# Substitutions in a nanobody against a HicB family antitoxin

The target is a bacterial HicB family antitoxin from a type II toxin-antitoxin system.

Target sequence: MGDQERYDISEVSLKPSLLTVIIFPDSGRYVAKCPELDLATEMDTPHEAVEAIVQMLKEYAEDYHSREEMFARSPNRAHHKPYIDVLLECKTDWDIQELLEIKYGHLHLQPVSTGVA

Starting nanobody, numbered sequentially along the chain: QVQLVESGGGSVQAGGSLRLSCAASGQTSGIHIMGWFRQAPGKEREGVAALFVDVNIEYYADSVKGRFTVSLDNAKNTVYLQMNSLKPEDTALYYCAASSRTPVSGGGVKRTFYWGQGTQVTVSA

Backbone model:
Amino acid sequence: MGDQERYDISEVSLKPSLLTVIIFPDSGRYVAKCPELDLATEMDTPHEAVEAIVQMLKEYAEDYHSREEMFARSPNRAHHKPYIDVLLECKTDWDIQELLEIKYGHLHLQPVSTGVA
Amino acid sequence: QVQLVESGGGSVQAGGSLRLSCAASGQTSGIHIMGWFRQAPGKEREGVAALFVDVNIEYYADSVKGRFTVSLDNAKNTVYLQMNSLKPEDTALYYCAASSRTPVSGGGVKRTFYWGQGTQVTVSA
């Protein structure tokens, strides 16, 4: 029986401290998209798509770090750096998962007026 | 505060099955991830499985894929770990964990991590 541990991670942060993962079906597979970093992947199930996007986040953060000067000059990628810095502080997959807000993607449908009936 | 209470641990022979339960109580509305960690003697604590509560999407460590299943009973705020085809290497103290988010003044979020007390799983050869 180990001692119970409780950590209180209080974070008052600017907007880019969380990453969004949108999961939606596409042609019998599932797409996971992270719009903040312009990353996407596609797998057979939602859980596989989440696994893949977590791995992509790790790989992208490492790549960005190793070639930071190149990415810092890119108008499309320089603004990714605050997210990369947070990802590089993660030690485990759980740490990365805590940064994710996962949502299913939906079509925005308005009810059609029934007055036409 | 959130309290996590694990149950369902025990001893089985290799190839057996166990089902762990973790009931969450208290201020549970902010929980967005629940999951399981384990720690064997002399080893570092490792993640086993996680569940993104709002979307009911699971995540597994490679060592347990295909053998373990995590699931959620929303009505009871309880997460389960079904462990099949158990191996002696699965012997460990298994901990339930939860991550909670609450808004704070000024637009940020407070993130709080909770552990259970653990439940022992022992798999004999």

All structures and outcomes here come from computation, not from laboratory measurement.

## V55T

V55T, in the binder's CDR2, is predicted to be very harmful. V55 lies against target I102, K103 and Y104, and its backbone hydrogen-bonds to Y104. Threonine has a similar shape but trades a methyl for a hydroxyl, and the design has no reliable binding pose. The starting sequence remains the working design.

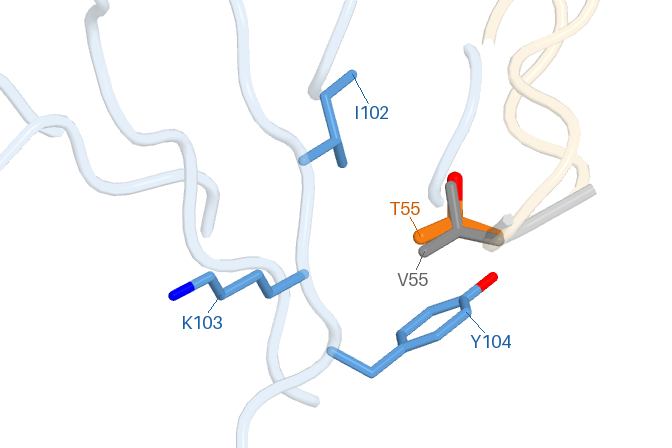
V55T overlaid on the earlier pose near target I102, K103 and Y104, with the old side chain gray, the new one orange and target residues blue. Only one of the repeated predictions is pictured each time, with dashes for its possible hydrogen bonds; some don't hold up in repeat predictions, and the text doesn't count them.

## V55T, G106P and F113T

Combining V55T with G106P and F113T in CDR3 gives a predicted gain. T55 touches the same target residues as valine, though without the backbone hydrogen bond. Binder position 106 makes no lasting contact as either glycine or proline. Position 113 exchanges aromatic packing on target W94 for a hydrogen bond to target E98, and binder T112 gains contact with target S10.

Proline may stiffen the loop while threonine supplies a polar anchor, but neither effect is isolated. The tolerance for T55 evidently depends on the rest of the sequence. All three substitutions enter the working design.

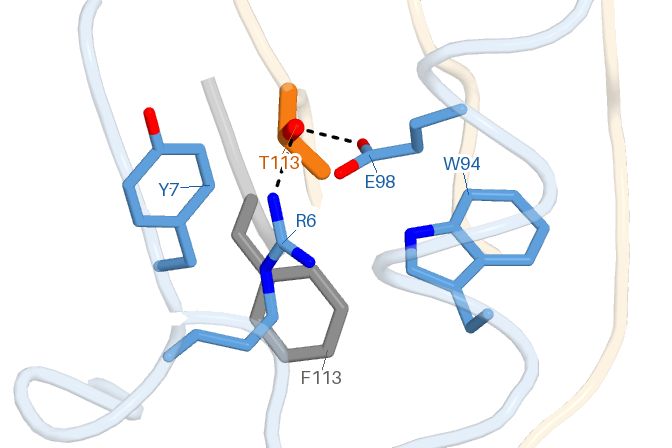
F113T with target R6, Y7, W94 and E98.

## I57V, E58M and T113S

The design with I57V and E58M in CDR2 and T113S in CDR3 ranks far lower and is discarded. Binder I57 rests on target P46, H47, V50 and Y104, E58 grazes target H47, and T113 bonds to target E98. Valine offers less nonpolar surface, methionine removes a charge, and serine keeps the hydroxyl but loses a methyl. With no dependable pose, the loss cannot be assigned among them.

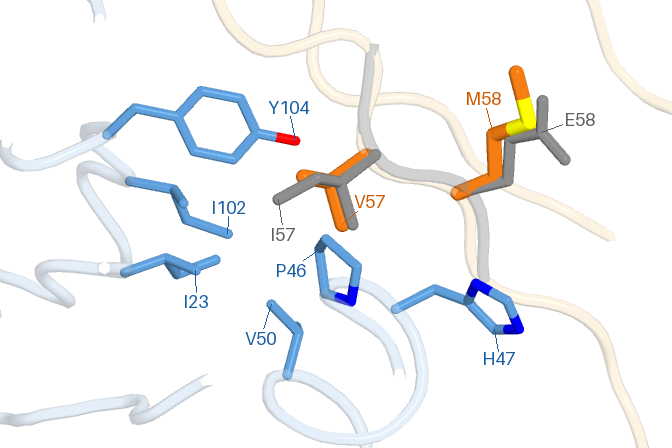
I57V and E58M overlaid on the earlier pose, with target I23, P46, H47, V50, I102 and Y104.

## V109I

V109I in CDR3 is predicted to be neutral. Both side chains meet target L18, so the extra carbon finds no new partner, while binder T112 loses contact with target S10. The working design keeps valine.

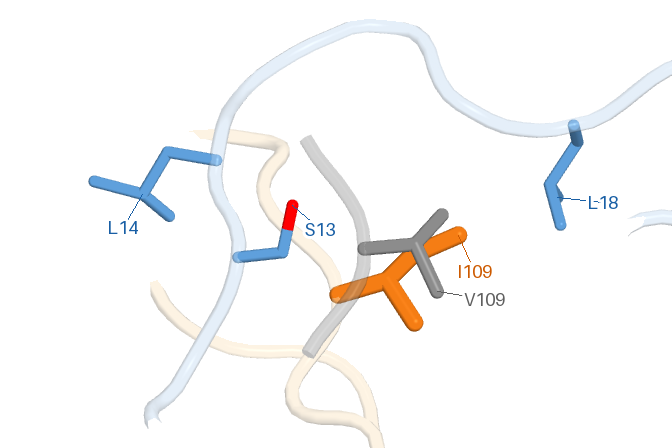
V109I beside target S13, L14 and L18.

## T113I

T113I is computed to be unfavorable. Isoleucine packs against target Y7 and W94 but cannot make threonine's hydrogen bond to target E98, and binder T112 again leaves target S10. This suggests that the hydroxyl is worth more at this CDR3 position than added nonpolar contact. Threonine stays.

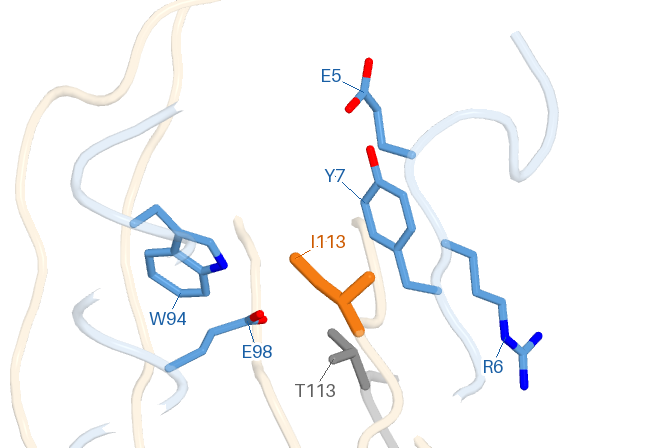
T113I with target E5, R6, Y7, W94 and E98.

## R111K

R111K in CDR3 is predicted to be harmless, with no clear gain. Arginine only brushes target I9, S10, E98 and L99, whereas lysine settles against E98 and forms a salt bridge. The contact between binder T112 and target S10 disappears. A new ion pair may barely repay the cost of shedding water, and lysine is not adopted.

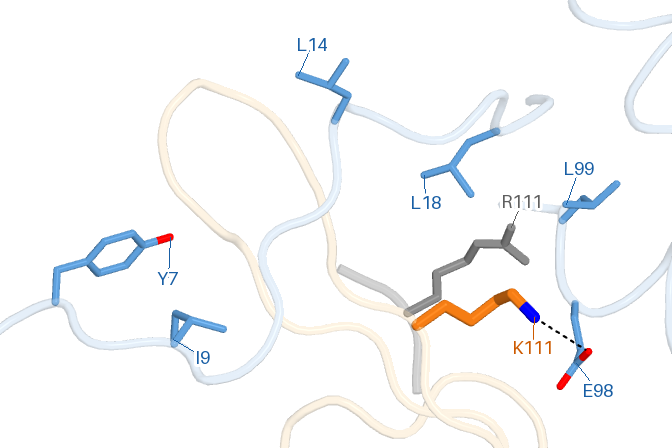
R111K among target Y7, I9, L14, L18, E98 and L99.

## A50D, Y59S and V109I

A50D and Y59S in CDR2, together with V109I, leave the ranking about the same. D50 keeps alanine's contact with target W94 and adds a hydrogen bond to target Q97. S59 also bonds to Q97, but gives up tyrosine's packing on target E51, V54, D93 and Q97 and its hydrogen bond to D93. I109 shifts from target L18 to glancing contact with S13 and L14.

Elsewhere, the backbone of binder Y60 bonds to target E51, binder R101 forms a salt bridge with target E101, and binder T112 loses target S10. New polar contacts may roughly offset lost packing. The working design is unchanged.

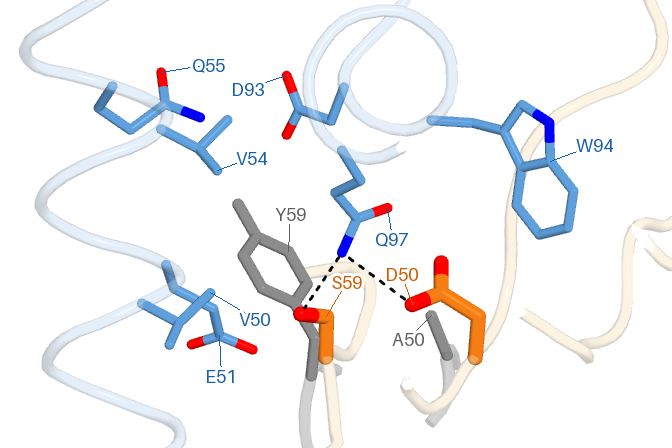
Y59S and A50D with target V50, E51, V54, Q55, D93, W94 and Q97.

## T55D

T55D brings a large predicted loss and is not kept. T55 lies along the target strand containing I102, K103 and Y104, and no convincing pose emerges with aspartate. A carboxylate may be too costly to bury there, although the mixed results for threonine show that this position is sensitive even without a charge.

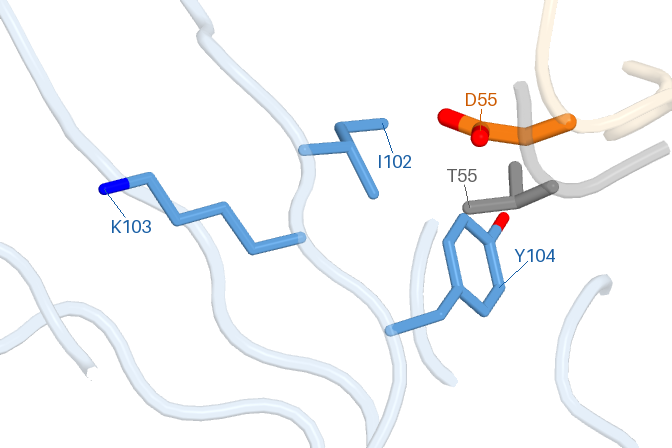
T55D beside target I102, K103 and Y104.

## E58L

E58L in CDR2 is predicted to be beneficial and joins the working design. Where glutamate hardly reaches target H47, leucine packs against it and forms a hydrogen bond through its backbone. Binder T55 also recovers the backbone bond to target Y104. A nonpolar side chain plausibly lets CDR2 sit more snugly, enough to outweigh a new like-charge approach between binder D62 and target E51.

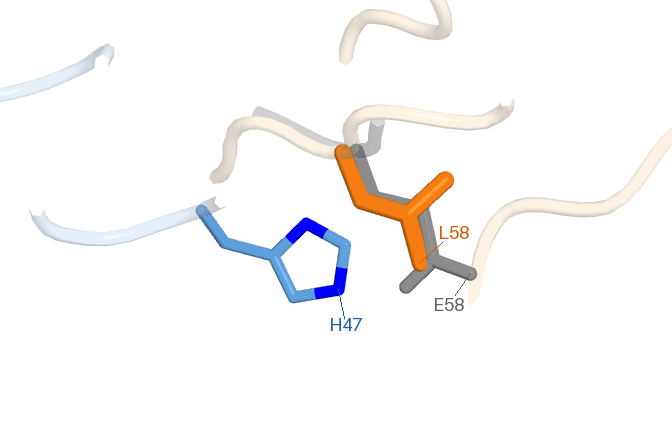
E58L next to target H47.

## I57F, K110Y and T113L

I57F, K110Y and T113L together are computed to be strongly unfavorable, and the design is dropped for want of a credible pose. Binder I57 now fits against target I23, P46, H47 and V50, where a phenyl ring may be too bulky. Tyrosine replaces a CDR3 lysine that only skims target E11. Like isoleucine, leucine at 113 cannot hydrogen-bond to target E98 through its side chain. Any of these could contribute.

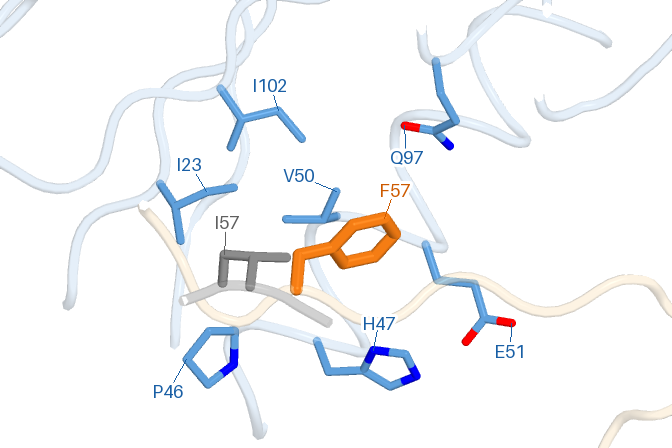
I57F with target I23, P46, H47, V50, E51, Q97 and I102.

## F52L, V109Y and T112I

The combination of F52L, V109Y and T112I ranks much lower and is set aside. Binder F52, in CDR2, covers target Q97, L100 and I102, while V109 and T112 make only marginal contact with target S13 and Y7, respectively. The design shrinks a central aromatic side chain and enlarges two peripheral ones. No trustworthy pose shows which matters most.

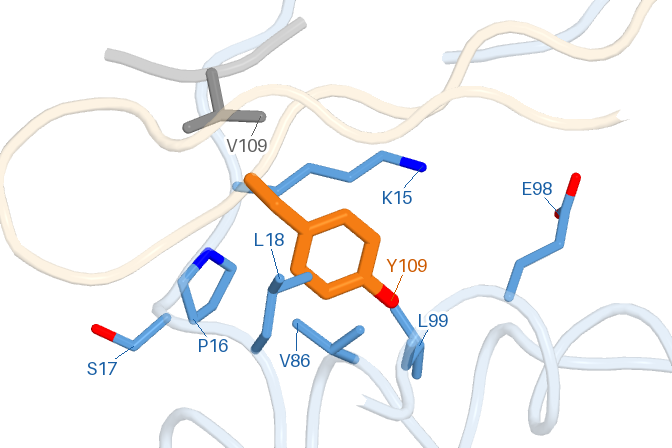
V109Y overlaid on the earlier pose, with target K15, P16, S17, L18, V86, E98 and L99.

## A50P, L58H and T112A

A50P, L58H and T112A are predicted to be highly deleterious as a set, and none is retained. Binder A50 touches target W94, L58 sits on target H47, and T112 barely reaches target Y7. Proline could distort the strand at the base of CDR2, and histidine is more polar than leucine. These remain guesses, because the pose is uncertain.

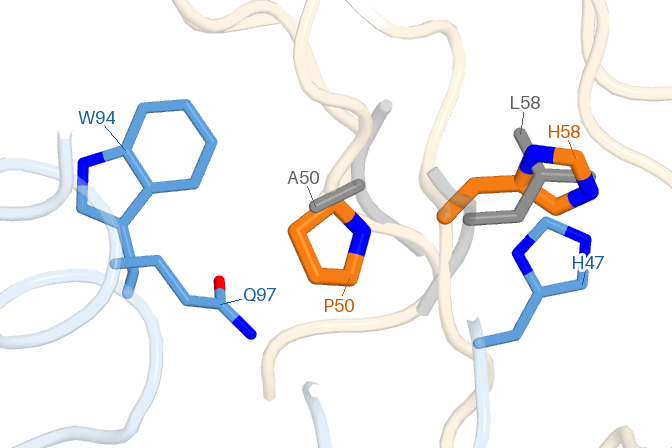
A50P and L58H overlaid on the earlier pose near target H47, W94 and Q97.

## F52D, I57Y and L58Q

F52D, I57Y and L58Q, all in CDR2, produce a steep predicted loss and are rejected. Aspartate replaces the ring covering target L100 and I102, tyrosine adds bulk where isoleucine meets target P46 and V50, and glutamine replaces the leucine on target H47. Making this largely nonpolar surface more polar may explain why no stable pose is found.

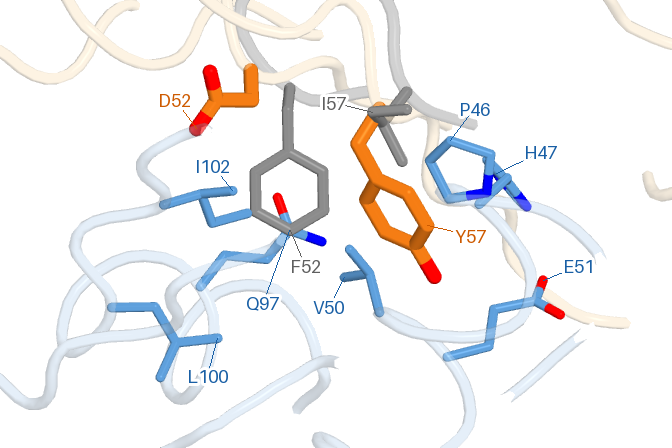
I57Y and F52D with target P46, H47, V50, E51, Q97, L100 and I102.

## R111Y

R111Y is predicted to be severely harmful, leaving no reliable pose, so arginine stays. Its light contact with target E98 and L99 does not explain so large an effect. Since lysine is tolerated, a flexible, positive side chain may matter near this acidic target surface or for the shape of CDR3.

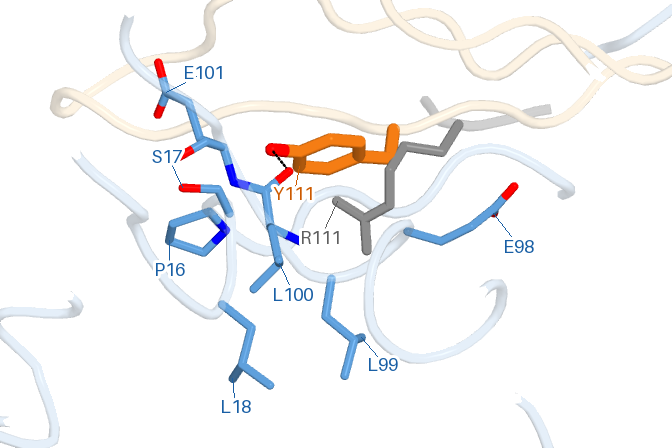
R111Y with target P16, S17, L18, E98, L99, L100 and E101.

## I33L, I57R and L58K

With I33L in CDR1 and I57R and L58K in CDR2, the design ranks far lower and is not carried forward. Binder I33 contacts target W94 and Q97, and leucine changes only its branching. The other substitutions put adjacent positive charges where nonpolar side chains meet target I23, P46, H47 and V50. That is the likelier difficulty, though there is no dependable pose to confirm it.

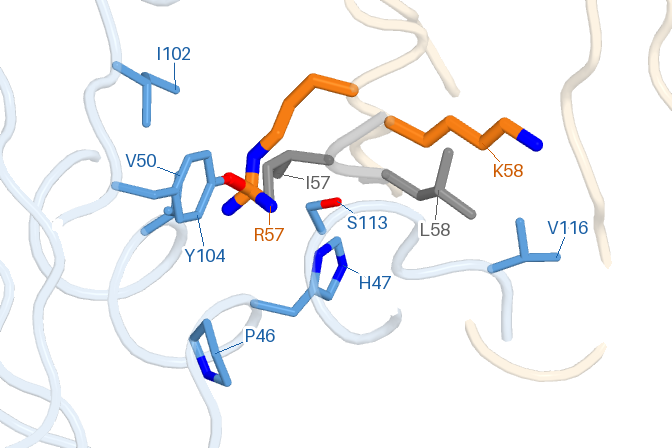
I57R and L58K with target P46, H47, V50, I102, Y104, S113 and V116.

## I33L

On its own, I33L is predicted to be helpful and enters the working design. Leucine keeps the contacts with target W94 and Q97 and also reaches E98, which the starting design touched from this position. Branching farther from the backbone may fit this target helix better. The result points to I57R, L58K or both as the source of the preceding loss.

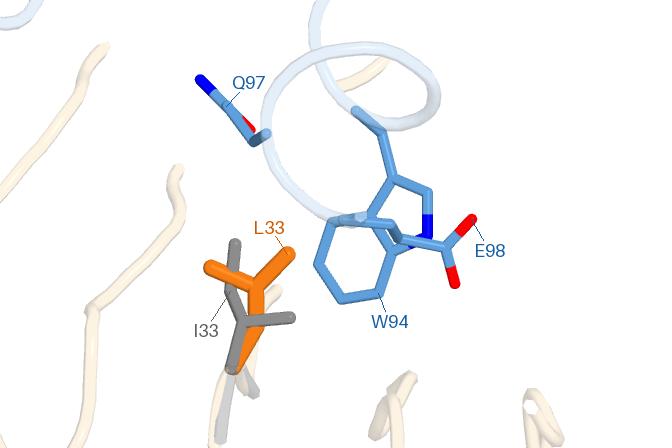
I33L against target W94, Q97 and E98.

## I57Q, R101F and Y114W

I57Q, R101F and Y114W are computed to be very unfavorable together, with no credible pose, and the working design stands. Glutamine brings a polar amide to the patch around target I23 and V50. In CDR3, R101 touches target L18 and hydrogen-bonds to the backbone of target E98 and L100, bonds that a phenyl ring cannot supply. Y114 has no persistent target contact. The individual effects are unresolved.

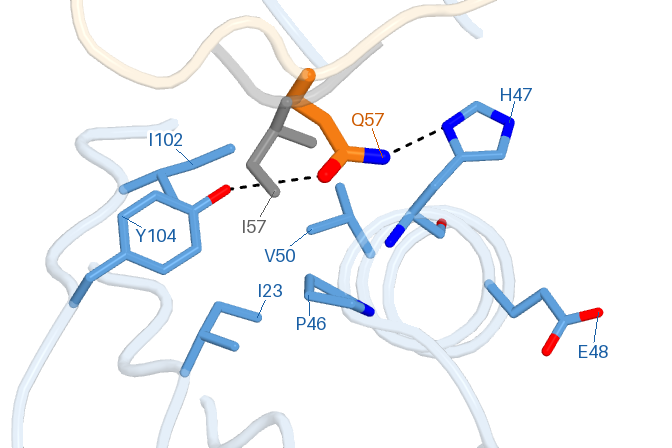
I57Q with target I23, P46, H47, E48, V50, I102 and Y104.

## What the predictions favor

The best design carries I33L, V55T, E58L, G106P and F113T. It ranks far higher than the start, and its interface is predicted with confidence.

Final sequence: QVQLVESGGGSVQAGGSLRLSCAASGQTSGIHLMGWFRQAPGKEREGVAALFVDTNILYYADSVKGRFTVSLDNAKNTVYLQMNSLKPEDTALYYCAASSRTPVSPGGVKRTTYWGQGTQVTVSA

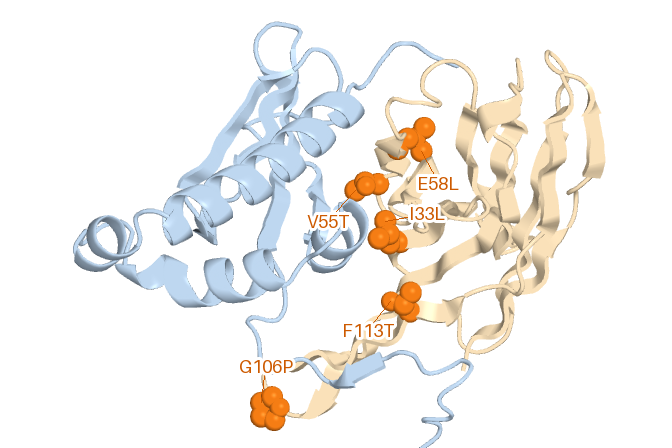
The final complex, with the target pale blue, the binder pale orange and side chains that differ from the start as orange spheres.

The predictions favor nonpolar cover for target W94, supplied by binder L33, F37, A50 and A97, with leucine preferred over isoleucine at 33. Target E98 suits hydrogen-bond donors: binder S99 and T113 bond to it, and R101 bonds to its backbone and that of target L100.

In CDR2, the favored arrangement puts F52 on target L100 and I102, I57 on target I23, P46, H47 and V50, and L58 on H47. Every design replacing F52 or I57 ranks far lower, although each also carries other substitutions. Binder T55 lies along target I102 and Y104, but is supported only in the company of P106 and T113. At the acidic edge, binder Y59 bonds to target D93 and framework K65 pairs with target E51, though Y59 can give way to serine in one combination.

The predictions argue against aspartate at binder position 55, isoleucine at 113 and tyrosine at 111, where arginine or lysine serves. More tentatively, they discourage charge or extra bulk at 57 and polar replacements for F52 and L58.